# Minibinder design against a Geminocystis LprI-like protein

The target was a lysozyme inhibitor LprI-like N-terminal domain-containing protein from Geminocystis, possibly represented by a single domain.

Target sequence: MKMKESEAIEILNNRLKEVINKINLSLDLEGQNLLKKSQLTWIDYAQAKCELMADKFRGGTHQGLAYGYCFIEEQVNRIKELIAIENDHNNL

Starting binder sequence: MSSKISERAERLLEALRESKNQEEIIEILDRFKDEIRRLSSSPSPFLVILLNILSQFLFKATLSDDYEARQRAFDNYAPRMRYFSRQADRNQ

Here is the predicted structure of the unmutated complex.
Amino acid sequence: MKMKESEAIEILNNRLKEVINKINLSLDLEGQNLLKKSQLTWIDYAQAKCELMADKFRGGTHQGLAYGYCFIEEQVNRIKELIAIENDHNNL
Amino acid sequence: MSSKISERAERLLEALRESKNQEEIIEILDRFKDEIRRLSSSPSPFLVILLNILSQFLFKATLSDDYEARQRAFDNYAPRMRYFSRQADRNQ
Repeated sequence: MKMKESEAIEILNNRLKEVINKINLSLDLEGQNLLKKSQLTWIDYAQAKCELMADKFRGGTHQGLAYGYCFIEEQVNRIKELIAIENDHNNL
Repeated sequence: MSSKISERAERLLEALRESKNQEEIIEILDRFKDEIRRLSSSPSPFLVILLNILSQFLFKATLSDDYEARQRAFDNYAPRMRYFSRQADRNQ
């Protein structure tokens, strides 16, 4: 079995970092702190959600696969959210 | 040196607890990932979860620039790292 999910997760983590860095350039210190808090909370949420979604396969080989698919989907959704936040802030 | 993922994970956790800054955390995690890749020609799906947990811990550590916040993140994530490293052993 190939570790395609792990590679995708790393690519998406790097994309998340890029988007956050870009948004931070347009924020003052207070805005940067709010974005940091939002991202820290999101990480915990995504981790907990995907553990729950994978738990129906507890102890079996599909637990890891279900987790990976869930987390990739959450990363994609989060990138879209951050881009939308960036676009909204840039509109005044 | 043990070939069990869980025993290597315990040494990783000890090193992470004693780390002083983000650069040390990056080095510790990269070394662990390389060791795991060398040992495993057909990695368990639980390695996807373990590697993701480590990546998310690093992401949190890079967002948090104070020692106490990093230690709280470590304390929160360490039990998950232990659990999934043990699952990886059972499924190798």

All structures and outcomes were predicted by computation, and none was measured.

## 1. Position 84

Changing F to R at position 84, in the binder's fourth helix, ranked far worse than the starting design. F84 had only grazed target E51 and Q63. The candidate could not be placed reliably on the target, and those faint contacts did not explain so large a drop.

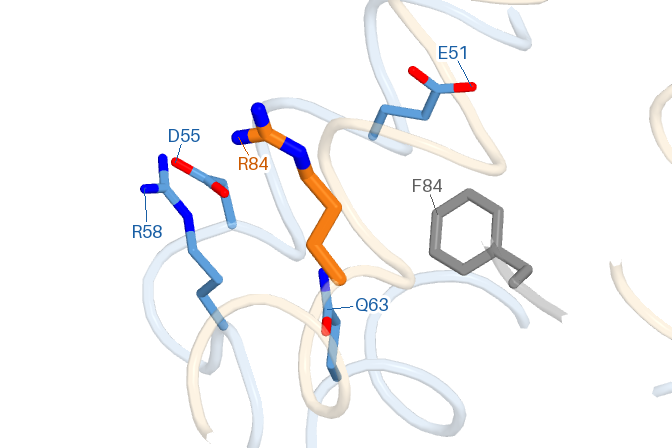
F to R at position 84, overlaid on the earlier pose, with the old side chain gray, the new one orange and target E51, D55, R58 and Q63 blue. Dashes in these pictures mark polar contacts in a single prediction; some don't hold up in repeat predictions, and the text doesn't count them.

## 2. Position 56

A candidate with Q to F at position 56, in the third helix, scored far below the working design. Q56 had hydrogen-bonded to target N13 and rested against F71. No dependable binding arrangement emerged, possibly because the rigid ring was too bulky for the site.

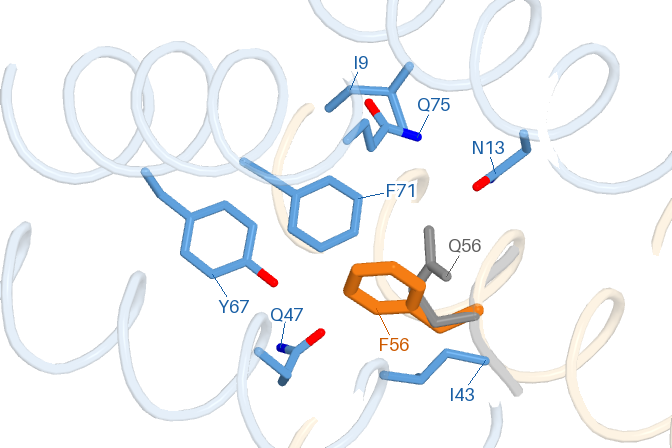
Q to F at position 56, near target N13, I43, Y67 and F71.

## 3. Position 84

With F to Q at position 84, the binder was predicted to bind far worse. Its placement was again uncertain. Both charged and neutral polar replacements had now fared badly, suggesting that the hydrophobic ring mattered beyond its light contact with target E51 and Q63, perhaps by supporting the binder's fold.

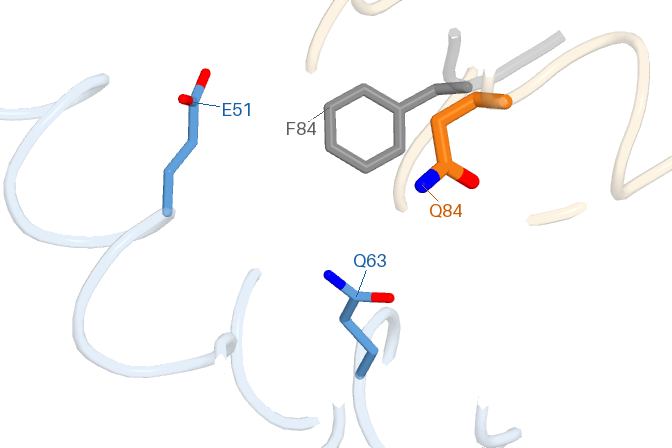
F to Q at position 84, overlaid on the earlier pose beside target E51 and Q63.

## 4. Position 55

The change of S to D at position 55, in the third helix, was expected to reduce affinity greatly. The serine had sat at the fringe of target E10 and N13. The candidate's orientation was unresolved, but a larger, negative side chain near E10 could have brought both crowding and repulsion.

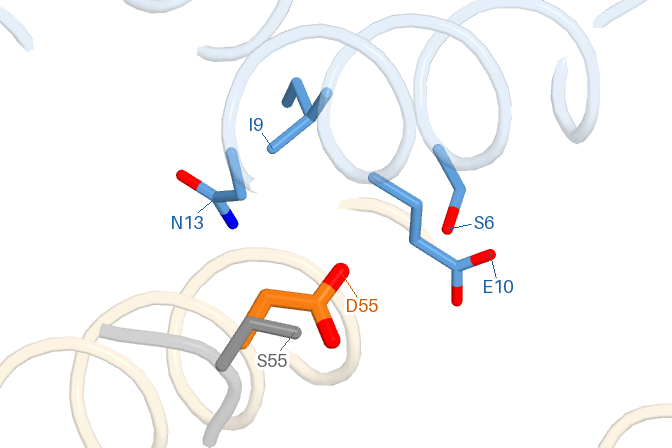
S to D at position 55, near target S6, I9, E10 and N13.

## 5. Position 55

Substituting S to H at position 55 was inferior by the score. This candidate also lacked a trustworthy placement. Histidine carries no negative charge, so the two results together hinted at limited room beside target E10 and N13, with charge perhaps adding to the penalty for aspartate.

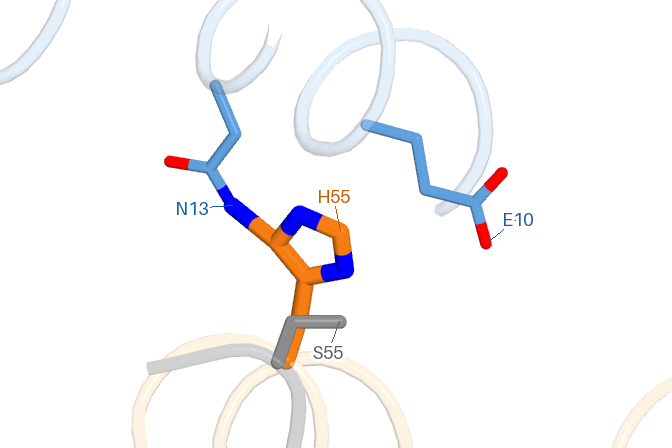
S to H at position 55, beside target E10 and N13.

## 6. Position 49

The candidate carrying I to F at position 49, in the third helix, ranked far worse. I49 had lain against target Q63, G64 and Y67. Glycine lets a partner approach the helix backbone closely, and a large ring may have blocked that approach, although no reliable complex was obtained to confirm it.

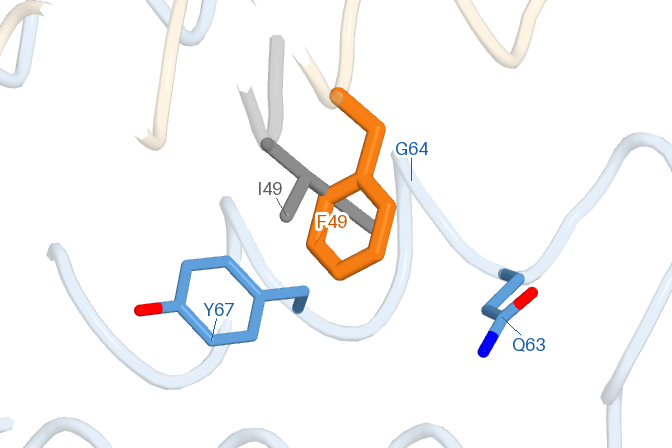
I to F at position 49, facing target Q63, G64 and Y67.

## 7. Position 77

Changing Y to N at position 77, in the fourth helix, was predicted to make the design bind far better. Y77 had hydrogen-bonded to target D44, whereas N77 only brushed Q47. However, binder N76 took over the bond to D44, binder Q56 met target Q47, and binder F84 settled against target E51. Removing the bulky ring probably let the helices seat more closely. This candidate became the working design.

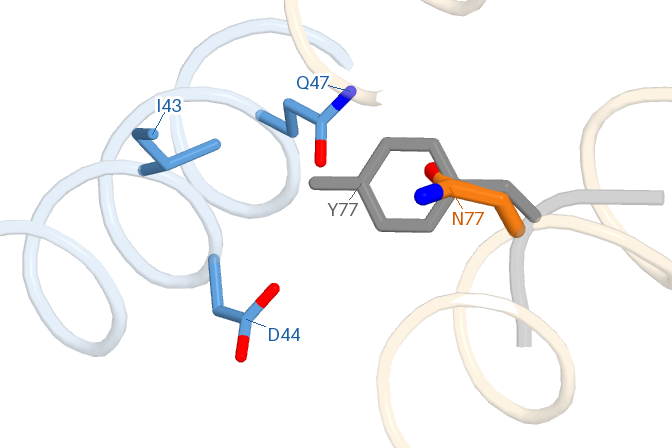
Y to N at position 77, near target I43, D44 and Q47.

## 8. Position 49

A change of I to V at position 49 scored above the working design and was carried forward. Valine kept the contacts with target G64 and Y67 despite having one carbon fewer. Binder R37 gained a salt bridge to target E10, binder F46 reached target T61, and binder R80 hydrogen-bonded to target Q47. Meanwhile, binder L47 left target M3, and binder N52 lost its hydrogen bond and packing with target Y67. Taken with the phenylalanine result, this suggested a shallow site suited to a compact hydrophobic group.

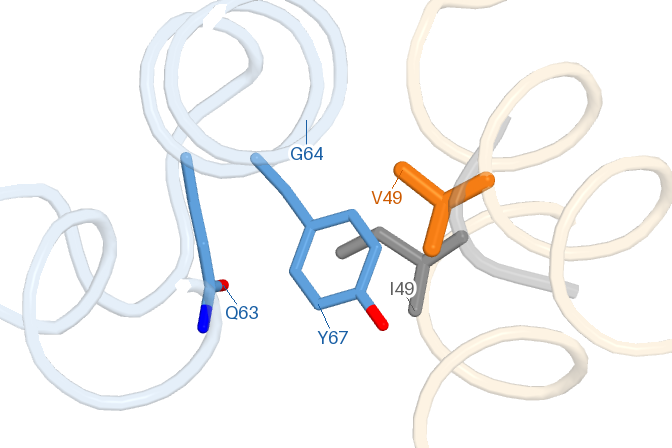
I to V at position 49, facing target Q63, G64 and Y67.

## 9. Position 59

The candidate with F to M at position 59, in the third helix, ranked about level with the working design and was not adopted. F59 had spanned target N13, L16, K17, Q39 and I43, while methionine retained only K17. The contacts did not explain why this loss cost so little.

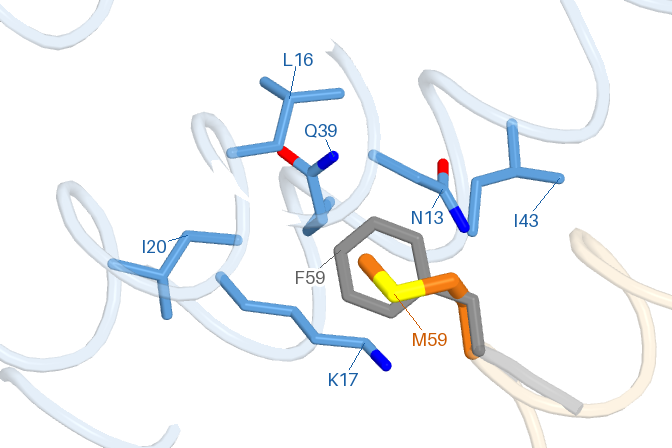
F to M at position 59, among target N13, L16, K17, I20, Q39 and I43.

## 10. Position 83

Replacing Y to V at position 83, in the fourth helix, was expected to reduce affinity. Y83 had both leaned on target Q63 and hydrogen-bonded to it. Valine made no persistent target contact, and binder N91 also lost target T61. The position apparently needed tyrosine's reach, its hydroxyl or both.

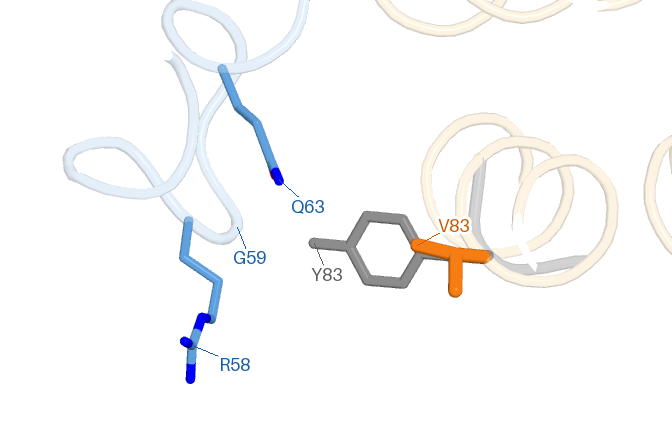
Y to V at position 83, near target R58, G59 and Q63.

## 11. Position 52

With N to V at position 52, in the third helix, the candidate scored below the working design. Valine preserved asparagine's packing against target I9 and F71 and added Y67. The contacts therefore gave no clear reason for the decline, and a hydrophobic neighborhood did not guarantee a gain from a hydrophobic residue.

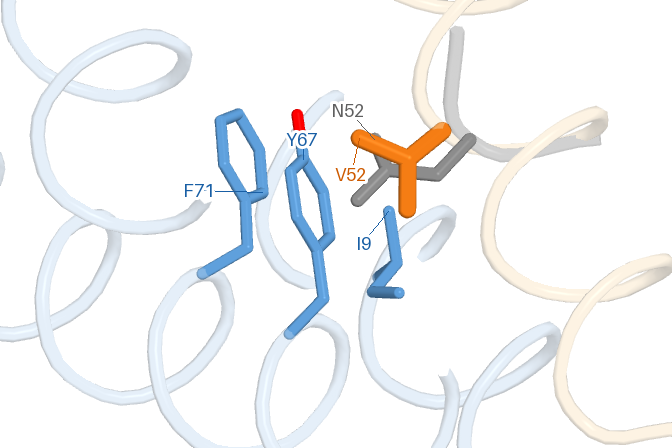
N to V at position 52, beside target I9, Y67 and F71.

## 12. Position 59

The change of F to Y at position 59 was inferior by the score. Tyrosine still touched target K17, Q39 and I43 but lost N13 and L16. Methionine had given up more contacts without penalty, so the likelier cause was the polar hydroxyl fitting poorly into a partly hydrophobic groove.

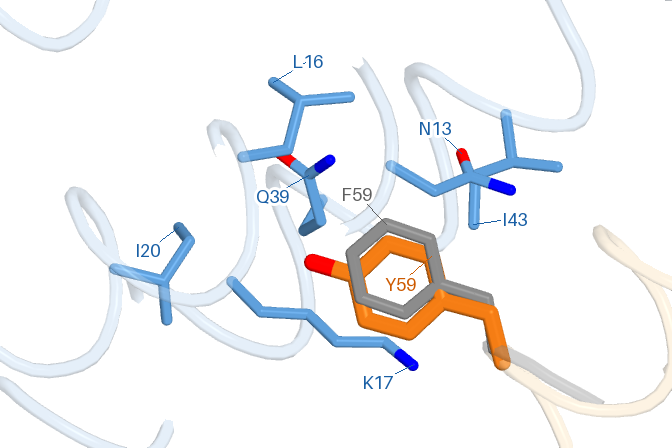
F to Y at position 59, among target N13, L16, K17, I20, Q39 and I43.

## 13. Position 60

Changing K to R at position 60, in the third helix, was expected to enhance affinity, and this candidate became the working design. Arginine kept lysine's packing on target L40 and I43 and its salt bridge to D44, while adding a hydrogen bond to Q47. Its broad guanidinium group plausibly allowed it to serve both polar partners. Elsewhere, binder F84 gained contact with target Q63, and binder R37 lost its salt bridge to target E10.

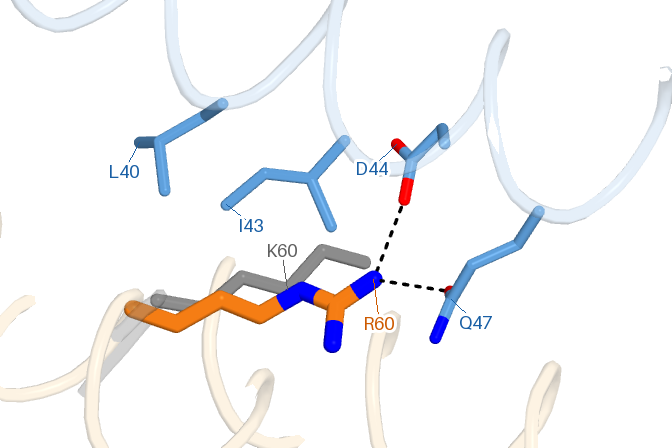
K to R at position 60, near target L40, I43, D44 and Q47.

## 14. Position 56

A candidate with Q to A at position 56 was predicted to bind far worse. Q56 had hydrogen-bonded to target N13 and packed against I43 and F71, whereas alanine only skimmed N13, I43 and Q47. Binder F59 lost target N13 and binder R60 lost its bond to target Q47, although binder R37 regained target E10. The short side chain probably left a gap in the middle of the interface.

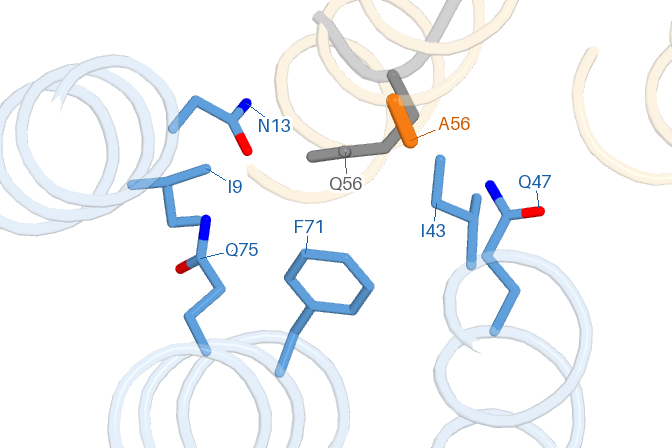
Q to A at position 56, surrounded by target N13, I43, Q47 and F71.

## 15. Position 77

Lengthening the side chain, N to Q at position 77, ranked worse. N77 by then hydrogen-bonded to target Q47, and glutamine did likewise. Binder Y83 gained a bond to the backbone of target G59, but binder F46, R80 and N91 lost contacts with target G64, Q47 and T61, respectively. As with tyrosine, the larger residue may have disturbed how the fourth helix seated.

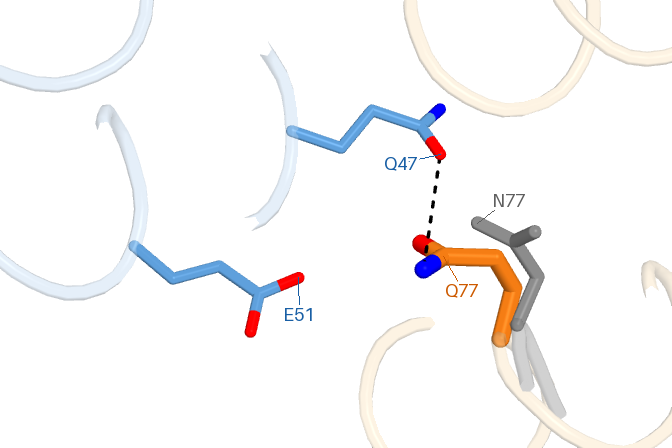
N to Q at position 77, beside target Q47 and E51.

## 16. Position 56

The change of Q to L at position 56 left the score essentially unchanged and was not retained. Leucine gave up the hydrogen bond to target N13 but packed against I43, Q47 and F71, while binder F84 lost target Q63. Since alanine and phenylalanine had both done far worse, a medium-sized side chain appeared to matter more than the bond.

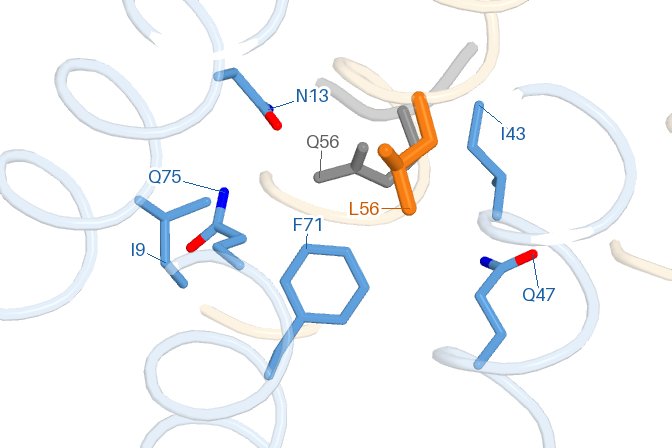
Q to L at position 56, surrounded by target N13, I43, Q47 and F71.

## 17. Position 51

With L to A at position 51, in the third helix, the candidate scored far below the working design. L51 had rested on target M3, and alanine kept no consistent contact with the target. Losing this hydrophobic pairing was a plausible cause, though weaker packing within the binder might have contributed.

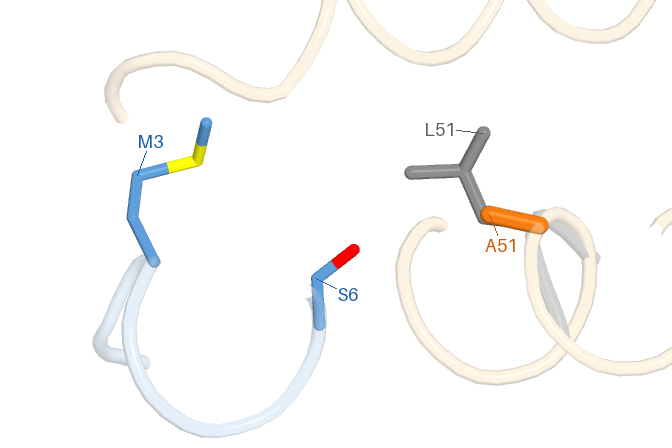
L to A at position 51, near target M3 and S6.

## Final design and target preferences

The best design came from candidate 13 and combined Y to N at position 77, I to V at position 49 and K to R at position 60. It ranked far better than the starting design, and its interface was predicted with confidence.

Final binder sequence: MSSKISERAERLLEALRESKNQEEIIEILDRFKDEIRRLSSSPSPFLVVLLNILSQFLFRATLSDDYEARQRAFDNNAPRMRYFSRQADRNQ

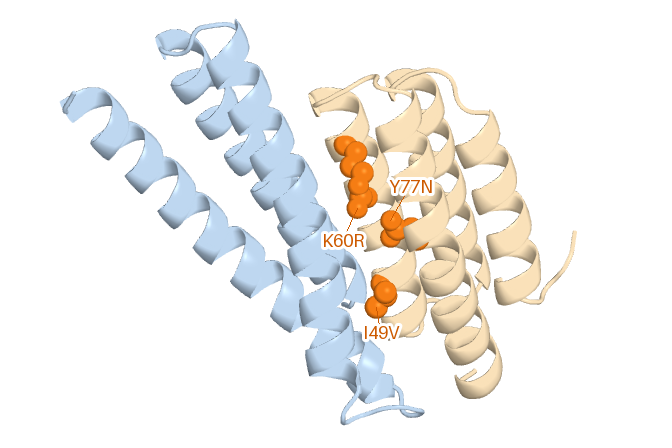
The final complex, with the target pale blue, the binder pale orange and the side chains that differ from the start as orange spheres.

The binder's third helix carried most of the modelled interface. There, the predictions favored compact V49 against target G64 and Y67, hydrophobic L51 against target M3, and a medium-sized Q or L at position 56 between target I43 and F71. They also favored nonpolar F or M at position 59 near target K17, and R60 linking target D44 and Q47. Binder F46, against target G60, T61, Q63 and G64, and binder L63, against target Q39 and L40, extended this surface but were not varied.

On the fourth helix, the predictions favored short, polar N77 at target Q47, Y83 at target Q63, and hydrophobic F84 against target E51, Q63 and Y67. The untested binder residues R80 and K33 supplied salt bridges to target E51 and E10, respectively.

The predictions argued against large rings at binder positions 49, 56 and 77, and against lengthening N77 or replacing S55 with D or H. They also disfavored valine at 52, tyrosine at 59, polar residues at 84, and trimming positions 51, 56 or 83 to small side chains.